Designing a minibinder against VanB

The target is the bacterial vanillate O-demethylase oxidoreductase VanB, or possibly one domain of it: MKHTIIKQIEIAAPVSKVWRALTDHRQFGEWFHAKIDSPFVVGGTSTGSVNCSGCESHEWKVIIEKMEPETYFAYRWHPFGVDDKRDFAQGRATLVEFRLTPIATGTLLQVTESGFEHLPDDRRDEAFRMNTGGWEMQLENIARYAAENR

The starting binder has 69 residues: MKVEKTRKELIAVASKYISGLGFLWVYQSLEKSMSPGETIVFDLDNDEFDSDLAEVIFEALKRYEEDQQ

Predicted structure:
Amino acid sequence: MKHTIIKQIEIAAPVSKVWRALTDHRQFGEWFHAKIDSPFVVGGTSTGSVNCSGCESHEWKVIIEKMEPETYFAYRWHPFGVDDKRDFAQGRATLVEFRLTPIATGTLLQVTESGFEHLPDDRRDEAFRMNTGGWEMQLENIARYAAENR
Amino acid sequence: MKVEKTRKELIAVASKYISGLGFLWVYQSLEKSMSPGETIVFDLDNDEFDSDLAEVIFEALKRYEEDQQ
């Protein structure tokens, strides 16, 4: 059975602003709550840390798959970083894809995450539940960020 | 087995067993829903949950408590 997360949100901002929020590493980090070390490079590894007050810092580590200006942005990552002791393909465990479509009121942003079927059977449902909740929250974060102009 | 945790303790448990996007979701949700001094009691022998968030936290707590034994 296919395990794909599909979420979308209408953002009251032009495609160019939403694109910058997704692909400028400082802007991405602001709404996502991560400190990203350097600009995104297609084919490269993006590194950094997840923001946490009063707890251990978490690694941000993804492989940038593709960037098509104002249309499509994708990266690969591991849902179970520090806790997963089983071998699975790094950066290919799941694929995150963002698609932008201009609409009359701004931008339709869709996020999909796929490839959960390649995770260990006993962790697959957990990863799916966590990332479903996570993407719903993060879509609200980027929508607020991009619409505020500031 | 029942355990009682503050917001800070739950965030610390989550940070150990959950990473990336899932951790951010738990962290931000707990900050939104719990006061700093509030505690929640978890019954580790009761696996009924009224939300995916509760289930994800429970699974991390169960791993944490097992690792302390």

The site includes a helical face of the target running from E126 to N141, the nearby F32 and W77, and strands and loops around V50 to H58 and P79. Binder helix 2 presents L21, F23, L24, W25, Y27 and Q28 to it. The preceding loop carries I18 and S19, helix 1 reaches target H58, and helix 3 lies beside target E126, R129 and M130. Every structure here, and every verdict on whether a replacement helps, hurts or changes nothing, is computed rather than measured.

Round 1 makes the replacement Y27Q in helix 2, and predicted affinity rises. The tyrosine rests against target C52 and hydrogen bonds to the backbone of target S53. Glutamine does the same and also bonds to the backbone of target N51, although binder F23 loses touch with target C55. A flexible polar side chain seems to suit this loop's exposed backbone. This design becomes the current lead.

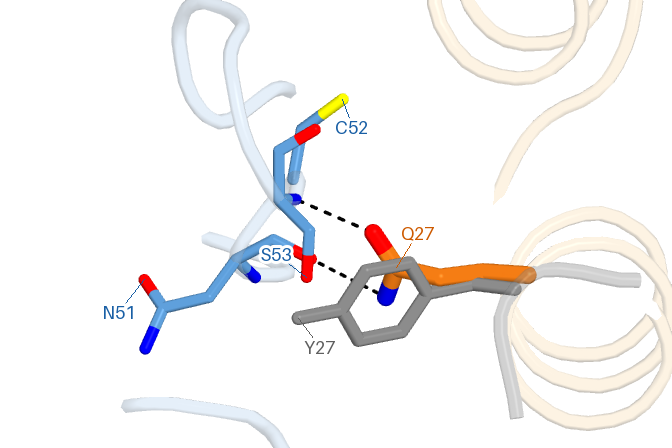
Y27Q beside target N51, C52 and S53, with the old side chain gray, the new one orange and target residues blue. In every panel, a dashed line is a polar contact in that particular model; the text counts only contacts that most of the models share.

Round 2 tries L24S/Q27F, both in helix 2, and predicted affinity falls sharply. The model can no longer place the binder reliably, so only the old contacts offer clues. Serine probably cannot cover target F32, H33 and V50 as leucine does, and phenylalanine cannot make glutamine's hydrogen bonds. Either loss could be responsible, and neither replacement is kept.

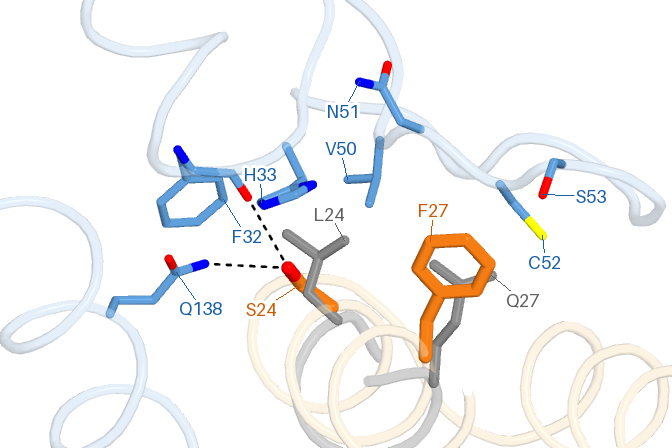
L24S/Q27F with target F32, H33, V50 and N51 to S53.

In round 3, A12Y in helix 1 is predicted to be tolerated, without gain. Alanine only grazes target C55, and the much larger tyrosine finds no lasting partner. The current lead keeps A12.

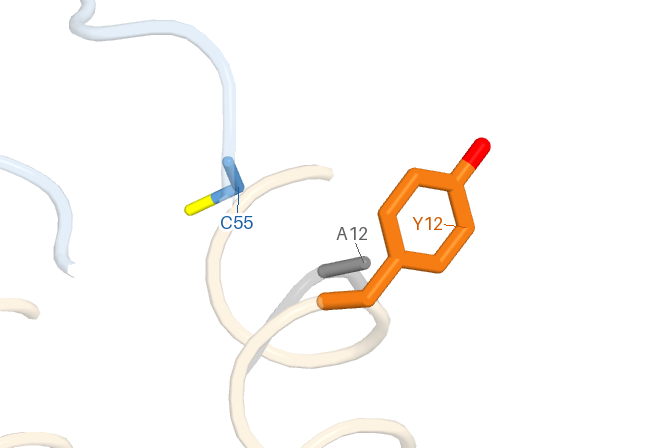
A12Y near target C55.

Round 4 brings L21Y/F23M to helix 2, and the design is far less likely to bind, by the model. In the current lead, L21 nestles among target F32, W77, N131, G134, W135 and Q138, while F23 covers target V50, C52 and H58. No dependable bound arrangement emerges for the variant. Tyrosine may be too bulky or polar for the leucine's pocket, but its effect cannot be separated from the methionine's. Both are dropped.

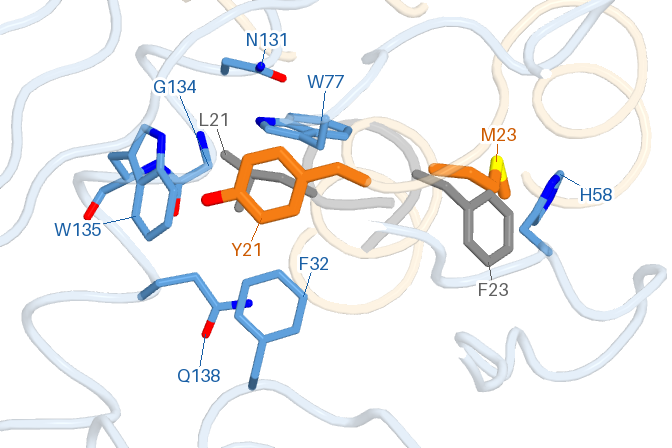
L21Y/F23M with target F32, H58, W77 and W135.

Round 5, Q27R, leaves predicted affinity about level. Arginine keeps the bond to the target N51 backbone and gives up target C52 and S53, while binder S15 picks up target C55 and E56. Glutamine and arginine both reach N51, which tyrosine does not, so a long hydrogen-bond donor may be what suits this position. Q27 stays.

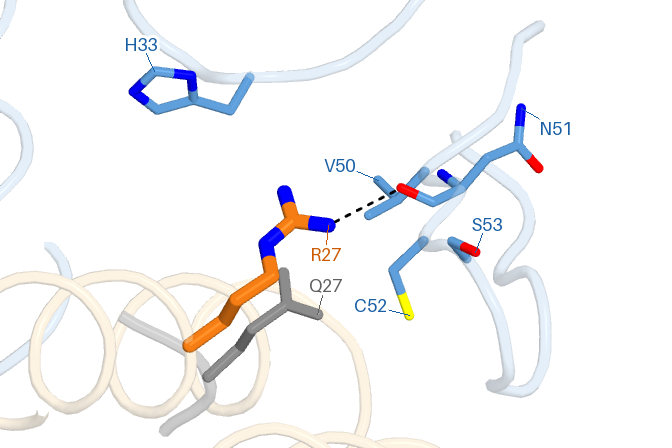
Q27R beside target N51, C52 and S53.

Round 6 tests Q28M in helix 2, which is predicted to be tolerated. Methionine retains glutamine's contact with target M137 and adds target H33. An extra contact need not bring an advantage, and the current lead is unchanged.

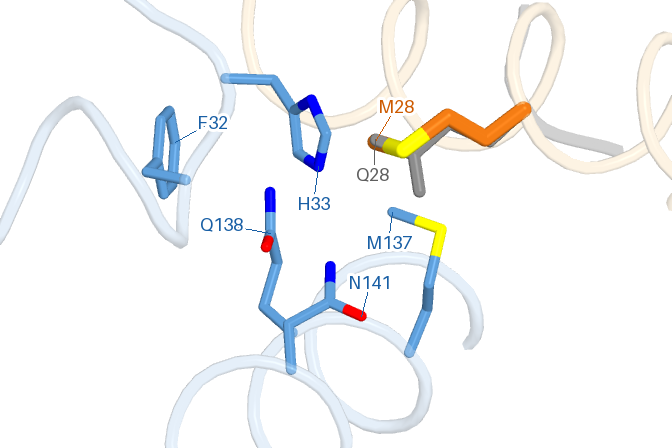
Q28M with target H33 and M137.

L24F, in round 7, is expected to reduce affinity greatly. Leucine fits against target F32, H33 and V50, whereas with phenylalanine the model finds no convincing complex. Since this replacement comes alone, hydrophobicity is evidently not enough at position 24. Together with round 2, it suggests a need for leucine's size and shape, and L24 remains.

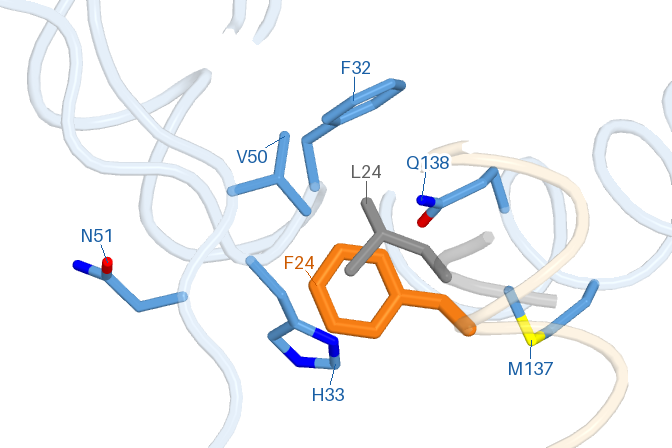
L24F with target F32, H33 and V50.

With F23Y in round 8, predicted affinity hardly moves. The ring still meets target C52 and H58 but leaves target V50. Binder Q27 also loses its bond to target N51, a warning against treating that bond as essential. The tyrosine is not carried forward.

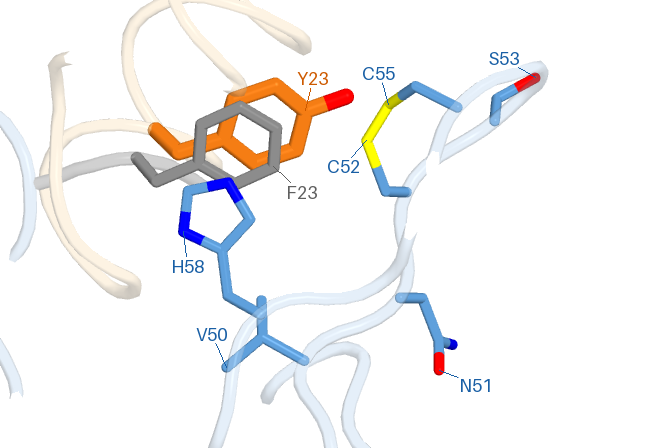
F23Y with target V50, C52 and H58.

Round 9 places S19I in the loop before helix 2, and it is predicted to be advantageous. Serine hydrogen bonds to the backbone of target P79 and G81. Isoleucine instead lies against target F80, R123, E126 and A127, and new hydrogen bonds link the backbone of binder G20 to that of target P79, and the backbone of binder L21 to target N131. Helix 2 sheds some contacts, but the branched hydrocarbon plausibly seats the loop better, since even charged residues offer nonpolar stems. I19 joins Q27 in the current lead.

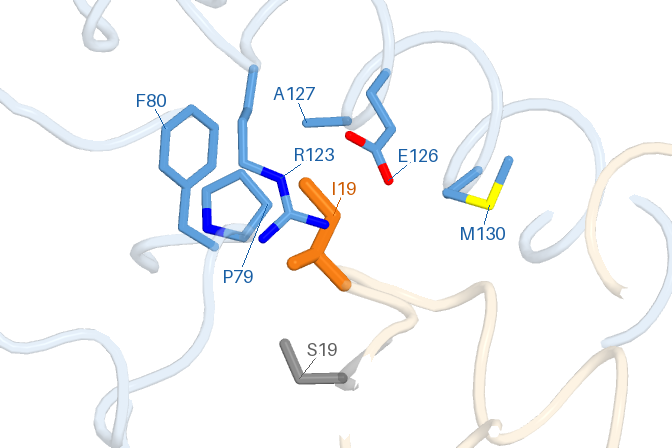
S19I, with the old binder overlaid on the new pose, among target P79, F80, R123, E126 and A127.

Round 10 pairs helix 2 and helix 3 replacements in L21T/E59V, and predicted affinity falls steeply. Threonine stays in the pocket but loses target W77 and the backbone-mediated bond to target N131. Valine gives up a salt bridge with target R129 and only brushes target E126. A small polar residue probably fills the aromatic pocket poorly, though either replacement may contribute. The pair is discarded.

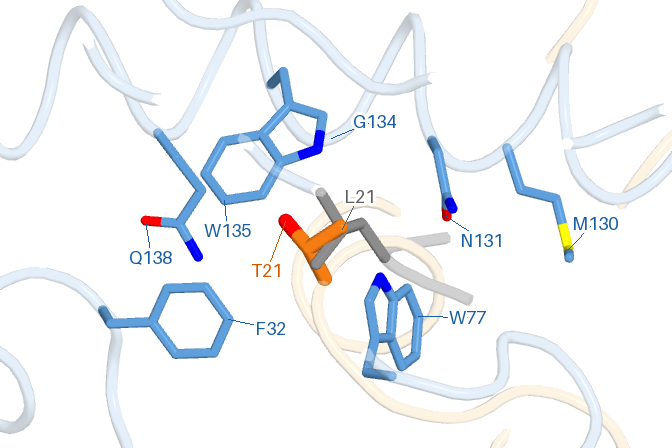
L21T among target F32, W77, N131, G134 and W135.

Round 11, I19Y/R63L, is expected to reduce affinity. Tyrosine touches target H58 and F80, abandoning target R123, E126 and A127, and the backbone bonds gained in round 9 disappear. In helix 3, leucine removes a possible repulsion from target R123, but also a salt bridge with target E126, and makes no stable contact itself. The cost could lie at either position, and the current lead stands.

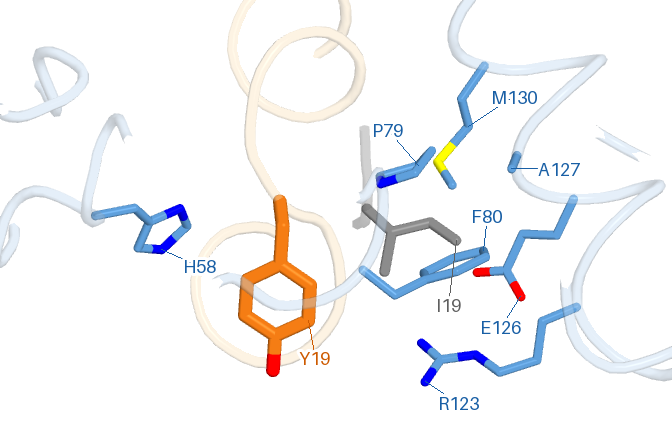
I19Y with target H58, F80, R123, E126 and A127.

In round 12, the loop replacement I18L is predicted to be damaging. Both isomers touch target M130, but the neighbouring binder I19 moves off target R123, E126 and A127 toward target P79. The branching at position 18 may therefore help orient the loop. I18 is retained.

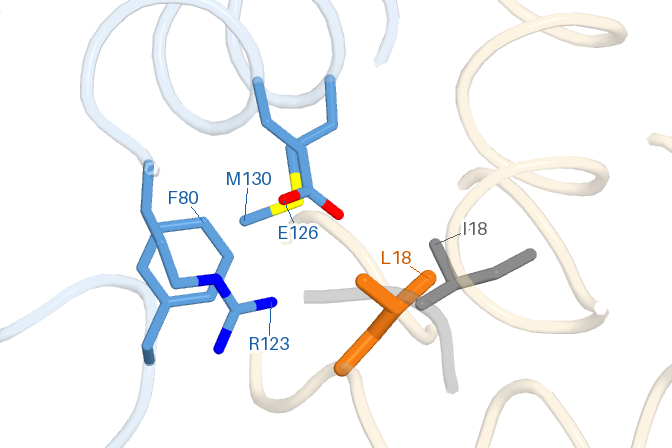
I18L with target F80, R123, E126 and M130.

Round 13 introduces V56Y in helix 3, and predicted affinity falls. Tyrosine keeps valine's contact with target M130 and adds target R129, which loses its salt bridge to binder E59. The large ring may crowd this edge of the interface, and it is not adopted.

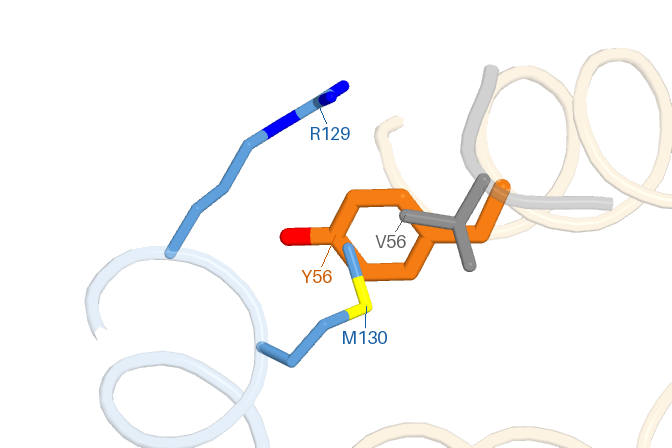
V56Y beside target R129 and M130.

Round 14 combines F23W/V56A, which is expected to enhance affinity. Tryptophan keeps target V50, C52 and H58, extends to target N51 and hydrogen bonds to H58, something phenylalanine's ring cannot do. Alanine still reaches target M130. The gain comes even though binder E55, E59 and R63 lose their salt bridges, suggesting that these matter little here. The broader ring is an appealing explanation, but neither replacement is tested alone. Both enter the current lead.

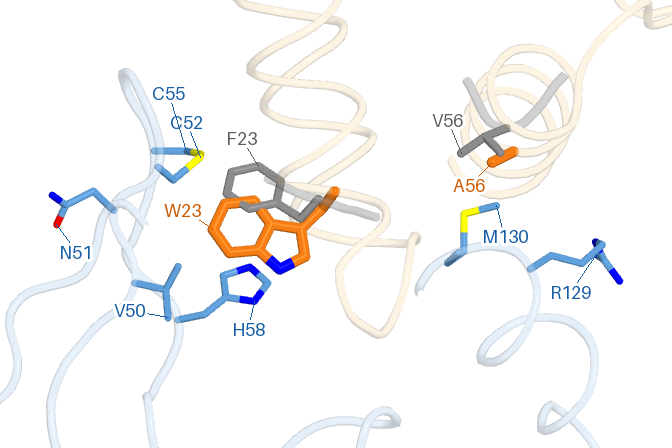
F23W/V56A with target V50, N51, C52, H58 and M130.

After I19R/R63L in round 15, the design is much less likely to bind, by the model. Of isoleucine's partners, arginine keeps only target F80, and it brings a positive charge close to target R123, which loses its bond to the binder Y17 backbone. Binder L63 again has no consistent partner. Repulsion and lost packing at position 19 are plausible causes, though R63L may share the blame. Neither is kept.

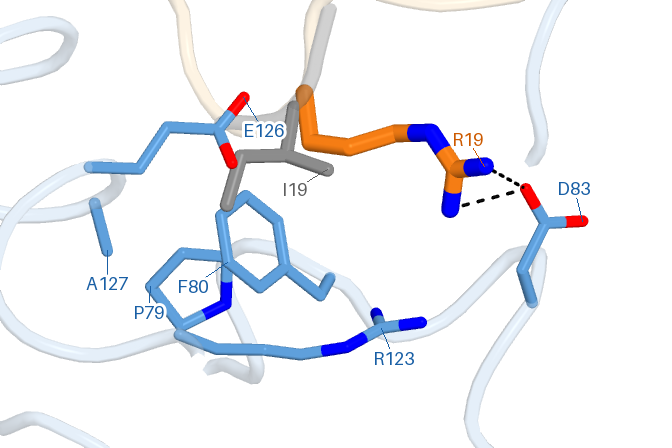
I19R with target F80, R123, E126 and A127.

Round 16 makes G20A in the loop, with predicted affinity essentially unchanged. The backbone bond to target P79 survives, and the added methyl group touches target P79 and A127. There appears to be room for it but no reward, so G20 stays.

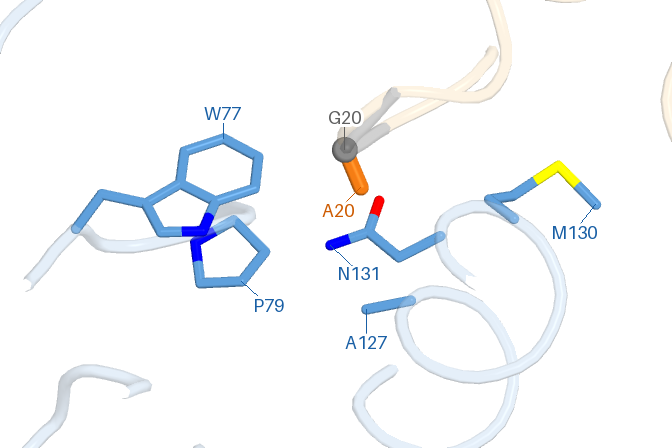
G20A beside target P79 and A127.

Round 17 tries I19Y/A56T, which is predicted to be severely damaging. Tyrosine holds only target F80 out of isoleucine's contacts. Threonine keeps target M130 and adds a hydrogen bond to target R129. The echo of round 11 points toward a poor fit for tyrosine at position 19, without isolating it. The current lead is left as it is.

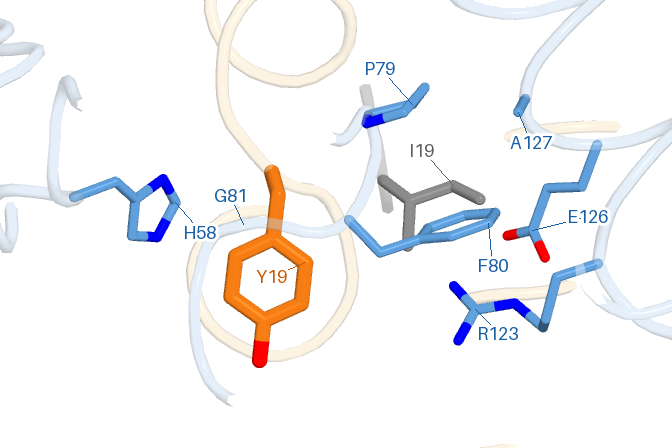
I19Y with target P79, F80, R123, E126 and A127.

The best design overall is that of round 14. It carries S19I/F23W/Y27Q/V56A, and its predicted affinity is far above that of the start.

Its sequence is: MKVEKTRKELIAVASKYIIGLGWLWVQQSLEKSMSPGETIVFDLDNDEFDSDLAEAIFEALKRYEEDQQ

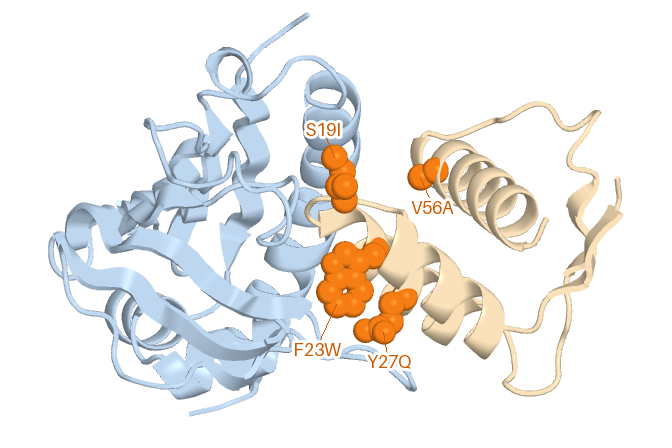
The whole final complex, with the target pale blue, the binder pale orange and side chains that differ from the start as orange spheres.

Against this target, the predictions favor an interface carried by binder helix 2 and the loop before it. They favor leucine at position 21, in the pocket lined by target F32, W77 and W135, and at 24, against target V50. Position 23 suits an aromatic ring over target C52 and H58, with tryptophan in the best design, and 27 suits a flexible hydrogen-bond donor such as glutamine or arginine. In the loop, the preference is for isoleucine at 18 and 19, facing target M130 and F80 respectively, followed by glycine or alanine at 20. Binder W25 covers target G133, G134 and M137, but its importance is untested. Position 56 appears best kept small, while 12 and 28 show some latitude.

The predictions argue against phenylalanine at binder position 24, leucine at 18 and tyrosine at 56. Less certainly, because the evidence comes from paired replacements, they disfavor tyrosine or arginine at 19, tyrosine or threonine at 21, and serine at 24. Overall, they favor closely fitting nonpolar side chains and hydrogen bonds involving the backbone over added bulk or salt bridges from helix 3.